Side-chain swaps in a nanobody against an Imm33-like domain-containing protein

The target, a bacterial Imm33-like domain-containing protein: MSVVRQQGEICWQQNLIPLFPNFNQSVVISDGVYEGKDIEGIRYASPQDESGWYLITDDYNEDIKSLKMVHFYHVAFARPDILKYLALPFGYRFLMKGGKFEINKDEEV

The starting binder, a nanobody (VHH): QLQLVESGGGLVQAGGSMRLSCAASRNVNFILWGWHRQAPGKQRELVAKIVLDDPEYADSVKGRFTISRDNTKNTVYLQMNSLKVEDTAVYYCAARGIRGYSAYWGQGTQVTVSS

Predicted structure:
Amino acid sequence: MSVVRQQGEICWQQNLIPLFPNFNQSVVISDGVYEGKDIEGIRYASPQDESGWYLITDDYNEDIKSLKMVHFYHVAFARPDILKYLALPFGYRFLMKGGKFEINKDEEV
Amino acid sequence: QLQLVESGGGLVQAGGSMRLSCAASRNVNFILWGWHRQAPGKQRELVAKIVLDDPEYADSVKGRFTISRDNTKNTVYLQMNSLKVEDTAVYYCAARGIRGYSAYWGQGTQVTVSS
Repeated sequence: MSVVRQQGEICWQQNLIPLFPNFNQSVVISDGVYEGKDIEGIRYASPQDESGWYLITDDYNEDIKSLKMVHFYHVAFARPDILKYLALPFGYRFLMKGGKFEINKDEEV
Repeated sequence: QLQLVESGGGLVQAGGSMRLSCAASRNVNFILWGWHRQAPGKQRELVAKIVLDDPEYADSVKGRFTISRDNTKNTVYLQMNSLKVEDTAVYYCAARGIRGYSAYWGQGTQVTVSS
């Protein structure tokens, strides 16, 4: 099953229209993402060249300057486990903890 | 232990201007800042918020109020122009980091607009 199909199915289960990222868009990540740590993702409204995704682990030190802007395809290669959640629209969050996922709309974003 | 401290409130005549500031007590970079207000006998309402550099305003203040942030000072501002008596309220700042849903709140600053 392709990642795009899985992304569509996750959004359809939530009655959402998917917002598919493309491989050239940027993603913001903290330390720990490439190390396979648990991720809290939130998608902020963003310009066309940015996906809007912030992917944050417990290794984030609360210093926004420590965040890295990378291409989506690097994240897709390193973290296939979260890819199906990355078509959630702006204002959505997911929490990955111990391989389990929780999806929520952030009403304040 | 983290505190948000509002300043800049006070008494102003209708048609006047006022700038509120809200500073964090520690160097924590917030993603979302917001200003809320509560008039006597009313529910607290969102006035303005800024997510990263993208501001959004309540309809009642559009064109009169401007939210801005200074990341180097961990501070958010609310520039209030063309003030009206109905803008009288206690103004609260709020801030959220990237993670979680919990916001930090200030204790509020009174803004009183006299006719």

Every structure here was predicted, and every judgment of binding was computed from those models rather than measured. Residues are numbered sequentially along each chain, without an antibody numbering scheme.

The site combined an aromatic and aliphatic patch (target Tyr44, Tyr54, Ile56, Tyr60 and Ile64) with target Arg93 and several acidic residues, some in the tail from Asp106 to Val109. The binder's first two recognition loops, CDR1 and CDR2, touched the patch, while CDR3 rested Ile98 on it and formed salt bridges through Arg96 and Arg99. Each candidate was made from and compared with the reference, meaning the best design up to that point.

The first candidate, Leu52Tyr + Glu56Phe, was a better predicted binder than the start. In CDR2, Leu52 had touched target Tyr44 and Tyr54, whereas the tyrosine lay against target Ile64. Binder Glu56 had lacked a steady partner, and the phenylalanine found target Ala45. These hydrophobic contacts may have outweighed the losses, which included contacts with target Glu108, though neither swap could be credited alone. Both entered the reference.

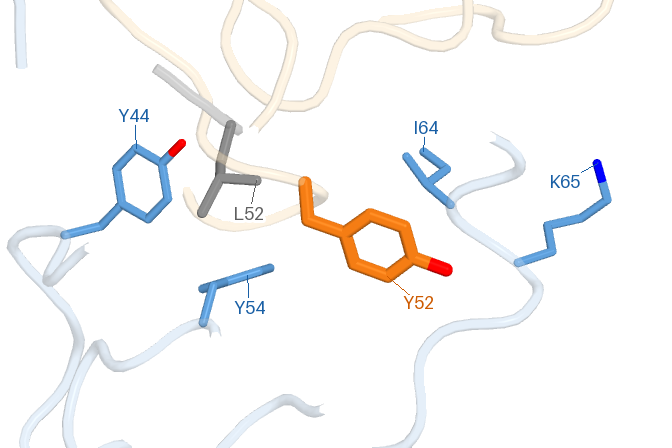
Leu52Tyr with target Tyr44, Tyr54 and Ile64, showing the old side chain in gray, the new one in orange and target residues in blue. The close-ups each come from a single predicted structure, whose polar contacts are dashed; some don't hold up in repeat predictions, and the text doesn't count them.

The predicted effect of Asp54Asn + Phe56Glu was negative. Binder Asp54 had sat near the like-charged target Glu50, and asparagine replaced that pairing with a hydrogen bond. Glutamate at position 56, however, only grazed target Ala45. Losing the ring's nonpolar contact plausibly cost more than the hydrogen bond returned, and the reference stood.

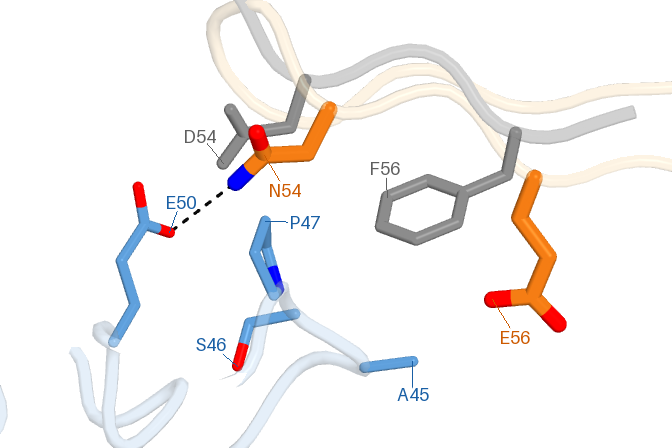
Asp54Asn + Phe56Glu with target Ala45, Pro47 and Glu50.

Gly100Lys, in CDR3, was expected to give a weaker binder. The glycine backbone had hydrogen-bonded to target Glu40 and Arg93. Lysine kept only the bond to Glu40 and lay against Arg93, while binder Tyr101 lost touch with target Asp106. A long, positive side chain probably made a poor neighbor for that arginine.

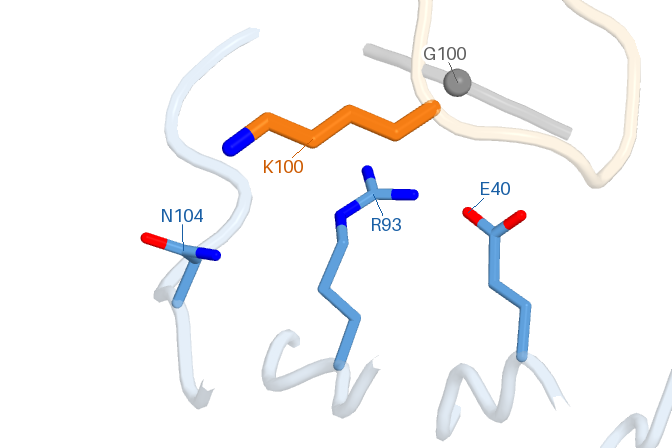
Gly100Lys with target Glu40, Arg93 and Asn104.

Ile31Tyr + Arg96His was a far poorer predicted binder. In the reference, Ile31 of CDR1 touched target Tyr54, and Arg96 of CDR3 formed a salt bridge with target Asp106. This candidate could not be placed reliably on the target, so its contacts were unknown. The shorter, mostly neutral histidine may have lost the bridge, or the tyrosine may have crowded the patch.

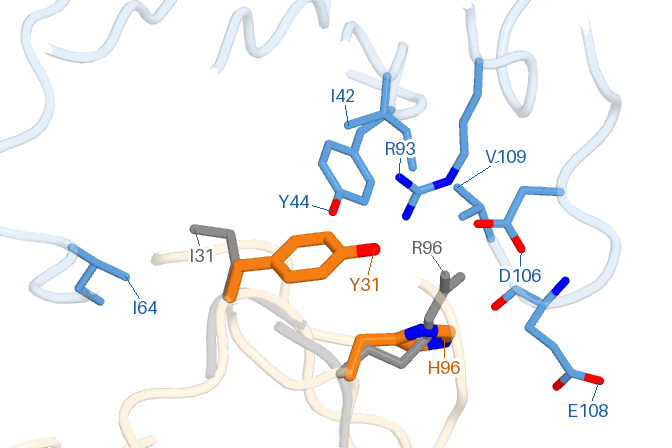
Ile31Tyr + Arg96His laid onto the earlier design's pose, with target Tyr44, Ile64, Arg93 and Asp106.

Phe56Trp had a negative predicted effect. The binder's phenylalanine had rested on target Ala45, but tryptophan made no steady contact with the target. Its larger double ring apparently could not settle against the same small surface, so phenylalanine stayed.

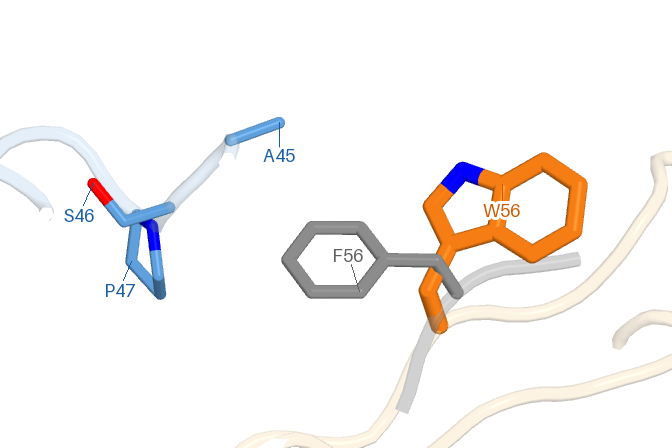
Phe56Trp with target Ala45, Ser46 and Pro47.

With Phe56Met + Gly100Arg, the candidate was expected to be a much weaker binder. The swaps replaced the ring touching target Ala45 and the glycine bonded to target Glu40 and Arg93, and no trustworthy binding arrangement emerged. Bulk and positive charge at binder position 100 would fit the earlier lysine result, although the methionine may have shared the blame.

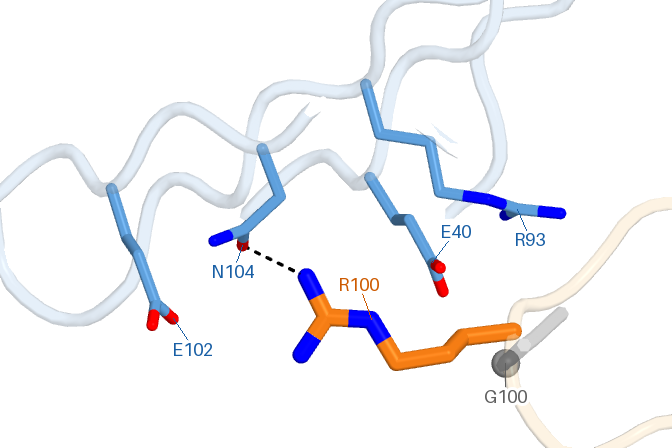
Gly100Arg with target Glu40, Arg93, Glu102 and Asn104.

Arg96Lys gave a better predicted binder and became the reference. Lysine preserved the salt bridge to target Asp106 and, like arginine, sat near the positive target Arg93. Both it and binder Ala103 gained contact with target Glu108. The slimmer side chain may have supplied the same charge while letting the target's tail lie closer to CDR3.

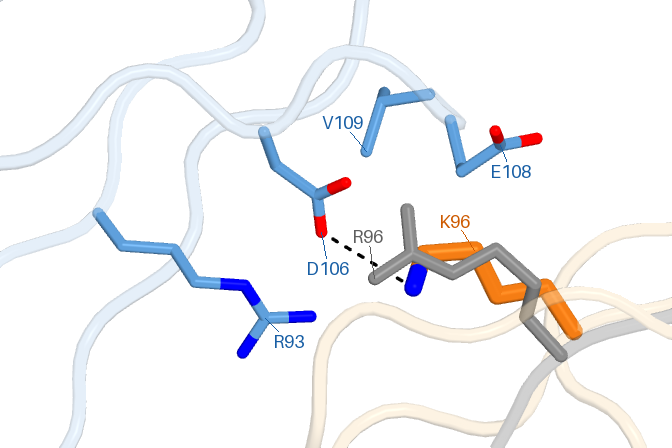
Arg96Lys with target Arg93, Asp106 and Glu108.

For Gly100Ala + Ser102Thr the predicted effect was positive, and both swaps were carried forward. Alanine retained the backbone hydrogen bond to target Arg93, and threonine reached target Glu107, where serine had had no steady partner. Target Val109 gained a contact with binder His36 and a backbone hydrogen bond from binder Lys49, while binder Lys96 bonded to target Tyr44. A few other CDR3 contacts disappeared. A firmer hold on the tail may explain the gain, but the two swaps were not tested separately.

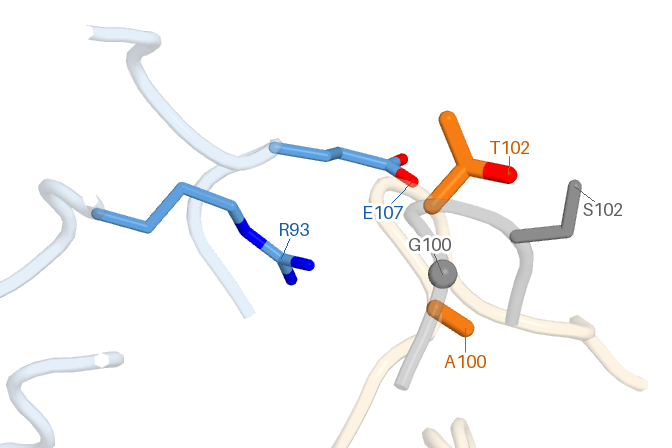
Gly100Ala + Ser102Thr with target Arg93 and Glu107.

Ile98Ala made a poorer predicted binder. The binder's isoleucine had nestled against target Tyr54, Ile56 and Tyr60. Alanine kept the backbone hydrogen bond to target Tyr44 but reached none of those three, suggesting that this position needed enough nonpolar bulk to cover the patch.

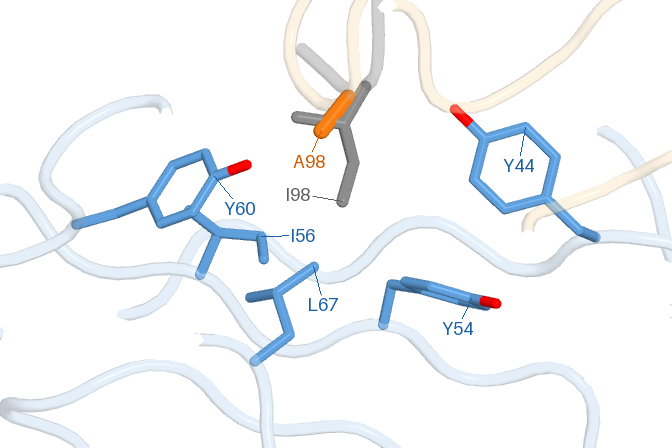
Ile98Ala with target Tyr44, Tyr54, Ile56 and Tyr60.

In CDR1, Leu32Pro had a strongly negative predicted effect. Leucine had touched both target Tyr44 and Val109, linking patch and tail, and with proline the modelled placement became unreliable. Proline restricts the backbone and lacks an amide hydrogen, so it may have distorted the loop as well as removing that link.

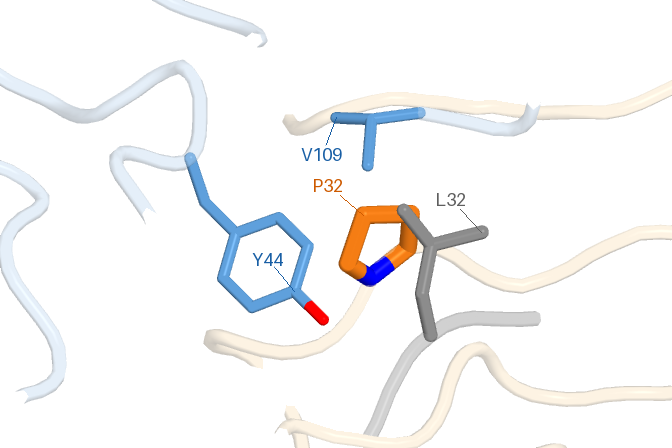
Leu32Pro with target Tyr44 and Val109.

Ile98Phe was expected to be a much weaker binder. The ring kept isoleucine's contacts with target Tyr54, Ile56 and Tyr60 and also reached Ile42 and Leu67. However, its backbone hydrogen bond moved from target Tyr44 to Arg93, and binder Lys96 and Lys49 lost their bonds to target Tyr44 and Val109, respectively. The rigid ring seemed to make room for itself at the expense of the surrounding hydrogen bonds, so touching more residues brought no net benefit.

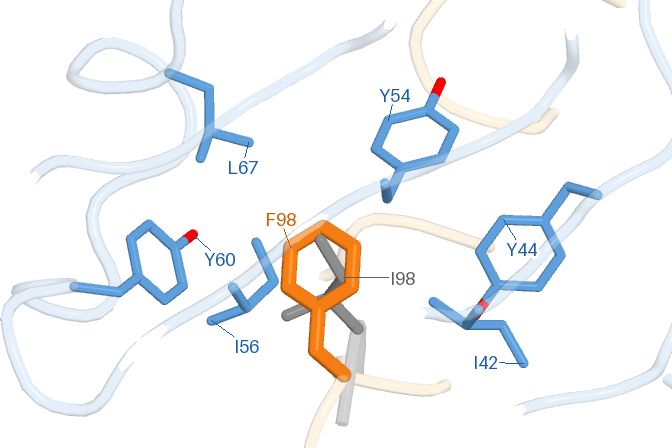
Ile98Phe with target Ile42, Tyr44, Tyr54, Ile56, Tyr60 and Leu67.

The predicted effect of Asp54Met was about neutral, and the reference was retained. Aspartate had touched target Pro47 near the like-charged Glu50, whereas methionine lay against Glu50 with no charge conflict. Any relief may have been offset elsewhere, since binder Arg99 lost its salt bridge to target Asp58.

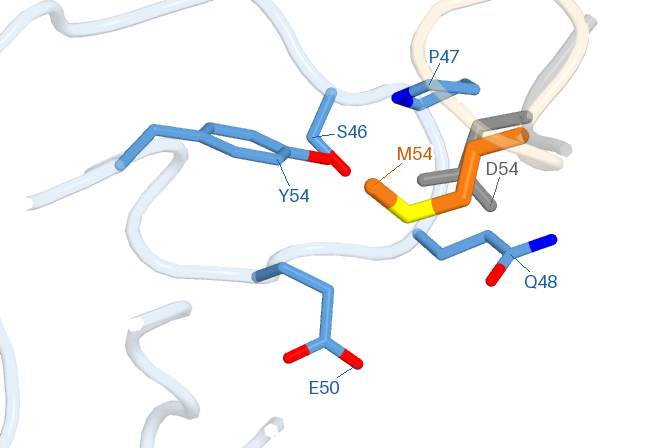
Asp54Met with target Pro47, Gln48 and Glu50.

Ile98Leu was expected to be a stronger binder and took over as the reference. Leucine kept the backbone bond to target Tyr44 and the contacts with Tyr54, Ile56 and Tyr60, and it also rested against Tyr44 and Ile64. Binder Gly97 gained a backbone bond to target Tyr44, and binder Arg99 touched target Tyr60 and traded its salt bridge with Asp58 for one with Glu62. Leucine and isoleucine are the same size, so the advantage probably lay in where the side chain branched.

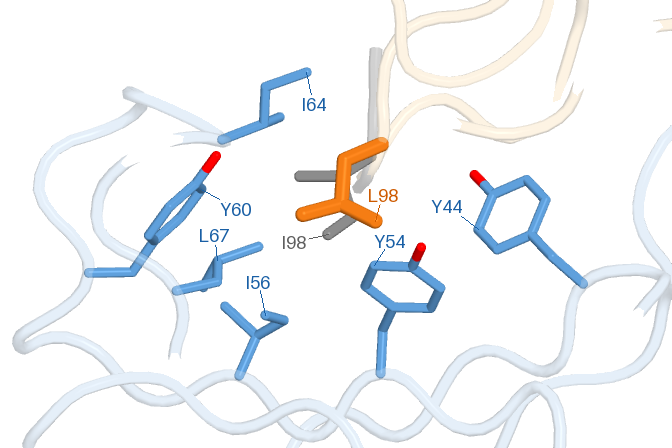
Ile98Leu with target Tyr44, Tyr54, Ile56, Tyr60 and Ile64.

Thr102Pro produced a far poorer predicted binder. Threonine's contact with target Glu107 vanished, along with the hydrogen bonds from binder Lys49 to target Val109 and from binder Lys96 to target Tyr44. New contacts elsewhere did not compensate. Such scattered changes suggested that proline had altered how CDR3 sat against the tail.

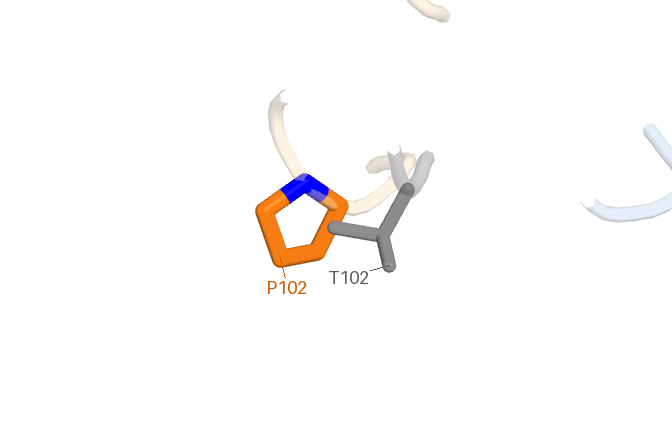
Thr102Pro, with the old binder laid onto the new pose and no target residue near enough to be drawn.

The reversal Lys96Arg had a large negative predicted effect. Arginine kept the salt bridge to target Asp106 and the hydrogen bond to Tyr44, and even added a bond to the backbone of Glu107. Binder Lys49, though, lost its bond to target Val109. The direction agreed with the earlier comparison of these two residues, but the contacts did not readily explain the size of the drop.

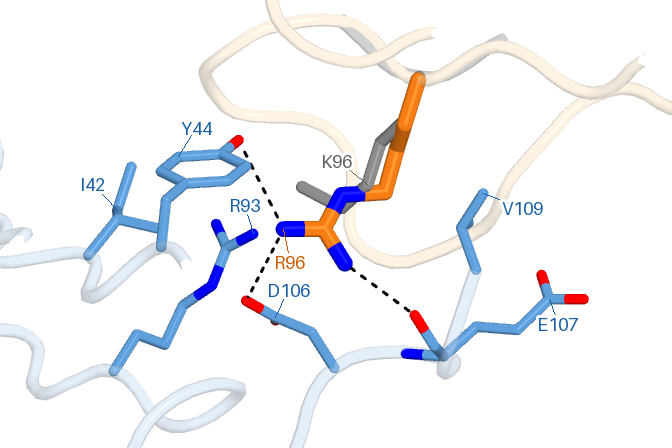
Lys96Arg with target Tyr44, Arg93, Asp106, Glu107 and Val109.

Asp54Glu left predicted binding essentially unchanged and was not adopted. The longer acid still touched target Pro47 and still sat near target Glu50, so the local chemistry was much the same. Binder Asn29 lost a hydrogen bond to the backbone of target Glu62 at no evident cost.

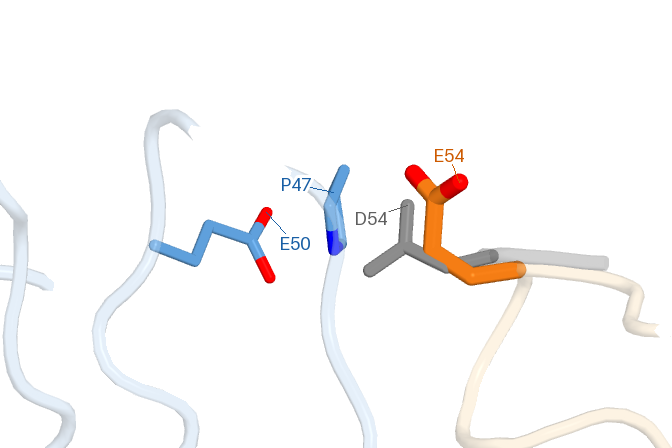
Asp54Glu with target Pro47 and Glu50.

Ile31Trp + Ala94Trp was expected to be a far weaker binder. Binder Trp31 kept isoleucine's contacts with target Tyr44, Tyr54 and Ile64, reached Leu67 and hydrogen-bonded to Tyr54. At the base of CDR3, Trp94 pressed against target Val109, which alanine had only brushed. Meanwhile binder Leu32 lost target Val109, binder Tyr52 lost target Ile64, and binder Asn29 lost its bond to target Glu62. The large rings may have displaced their neighbors, though either swap could have been responsible.

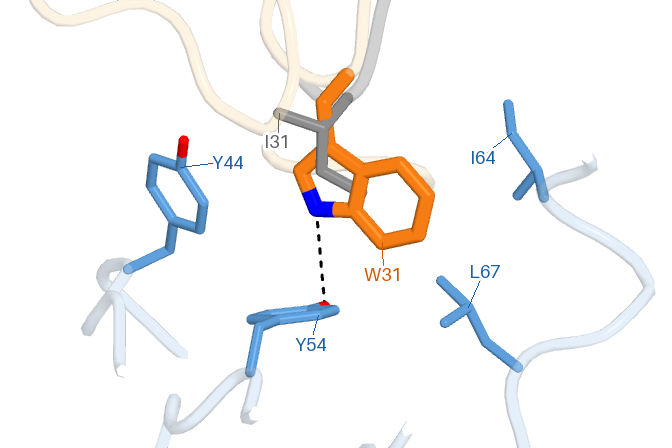
Ile31Trp with target Tyr44, Tyr54, Ile64 and Leu67.

The best design overall carried Leu52Tyr + Glu56Phe + Arg96Lys + Ile98Leu + Gly100Ala + Ser102Thr. It was a far better predicted binder than the start, with a confidently modelled interface.

Its sequence: QLQLVESGGGLVQAGGSMRLSCAASRNVNFILWGWHRQAPGKQRELVAKIVYDDPFYADSVKGRFTISRDNTKNTVYLQMNSLKVEDTAVYYCAAKGLRAYTAYWGQGTQVTVSS

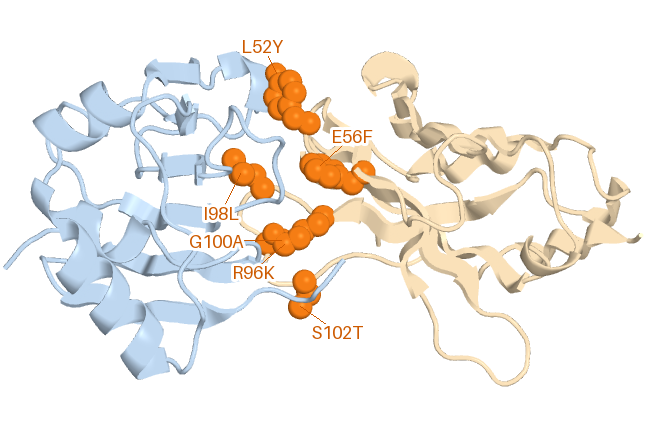
The whole final complex, with the target in pale blue, the binder in pale orange and side chains that differ from the start as orange spheres.

For this target, the predictions favored a binder whose CDR3 covered the hydrophobic patch while holding the acidic tail. Binder position 98 did best with a medium-sized aliphatic side chain, leucine ahead of isoleucine, and position 96 with lysine rather than arginine opposite target Asp106. A small residue at 100 and threonine at 102 were favored as a pair. Binder Arg99 bridged to target Glu40 and Glu62, and binder Tyr101 lay on target Arg93, although neither was varied.

Outside CDR3, the favored design kept aliphatic Ile31 and Leu32 against target Tyr44, with binder Tyr52 on target Ile64 and binder Phe56 on target Ala45 and Ser46. Binder position 54 accepted aspartate, glutamate or methionine about equally. The predictions went against proline at 32 or 102, long positive side chains at 100, alanine or phenylalanine at 98, tryptophan at 56, and both pairs of swaps that put a large ring at 31. They favored side chains that fitted alongside the existing contacts, especially those to target Tyr44 and Val109, over bulkier ones that gained contacts at their neighbors' expense.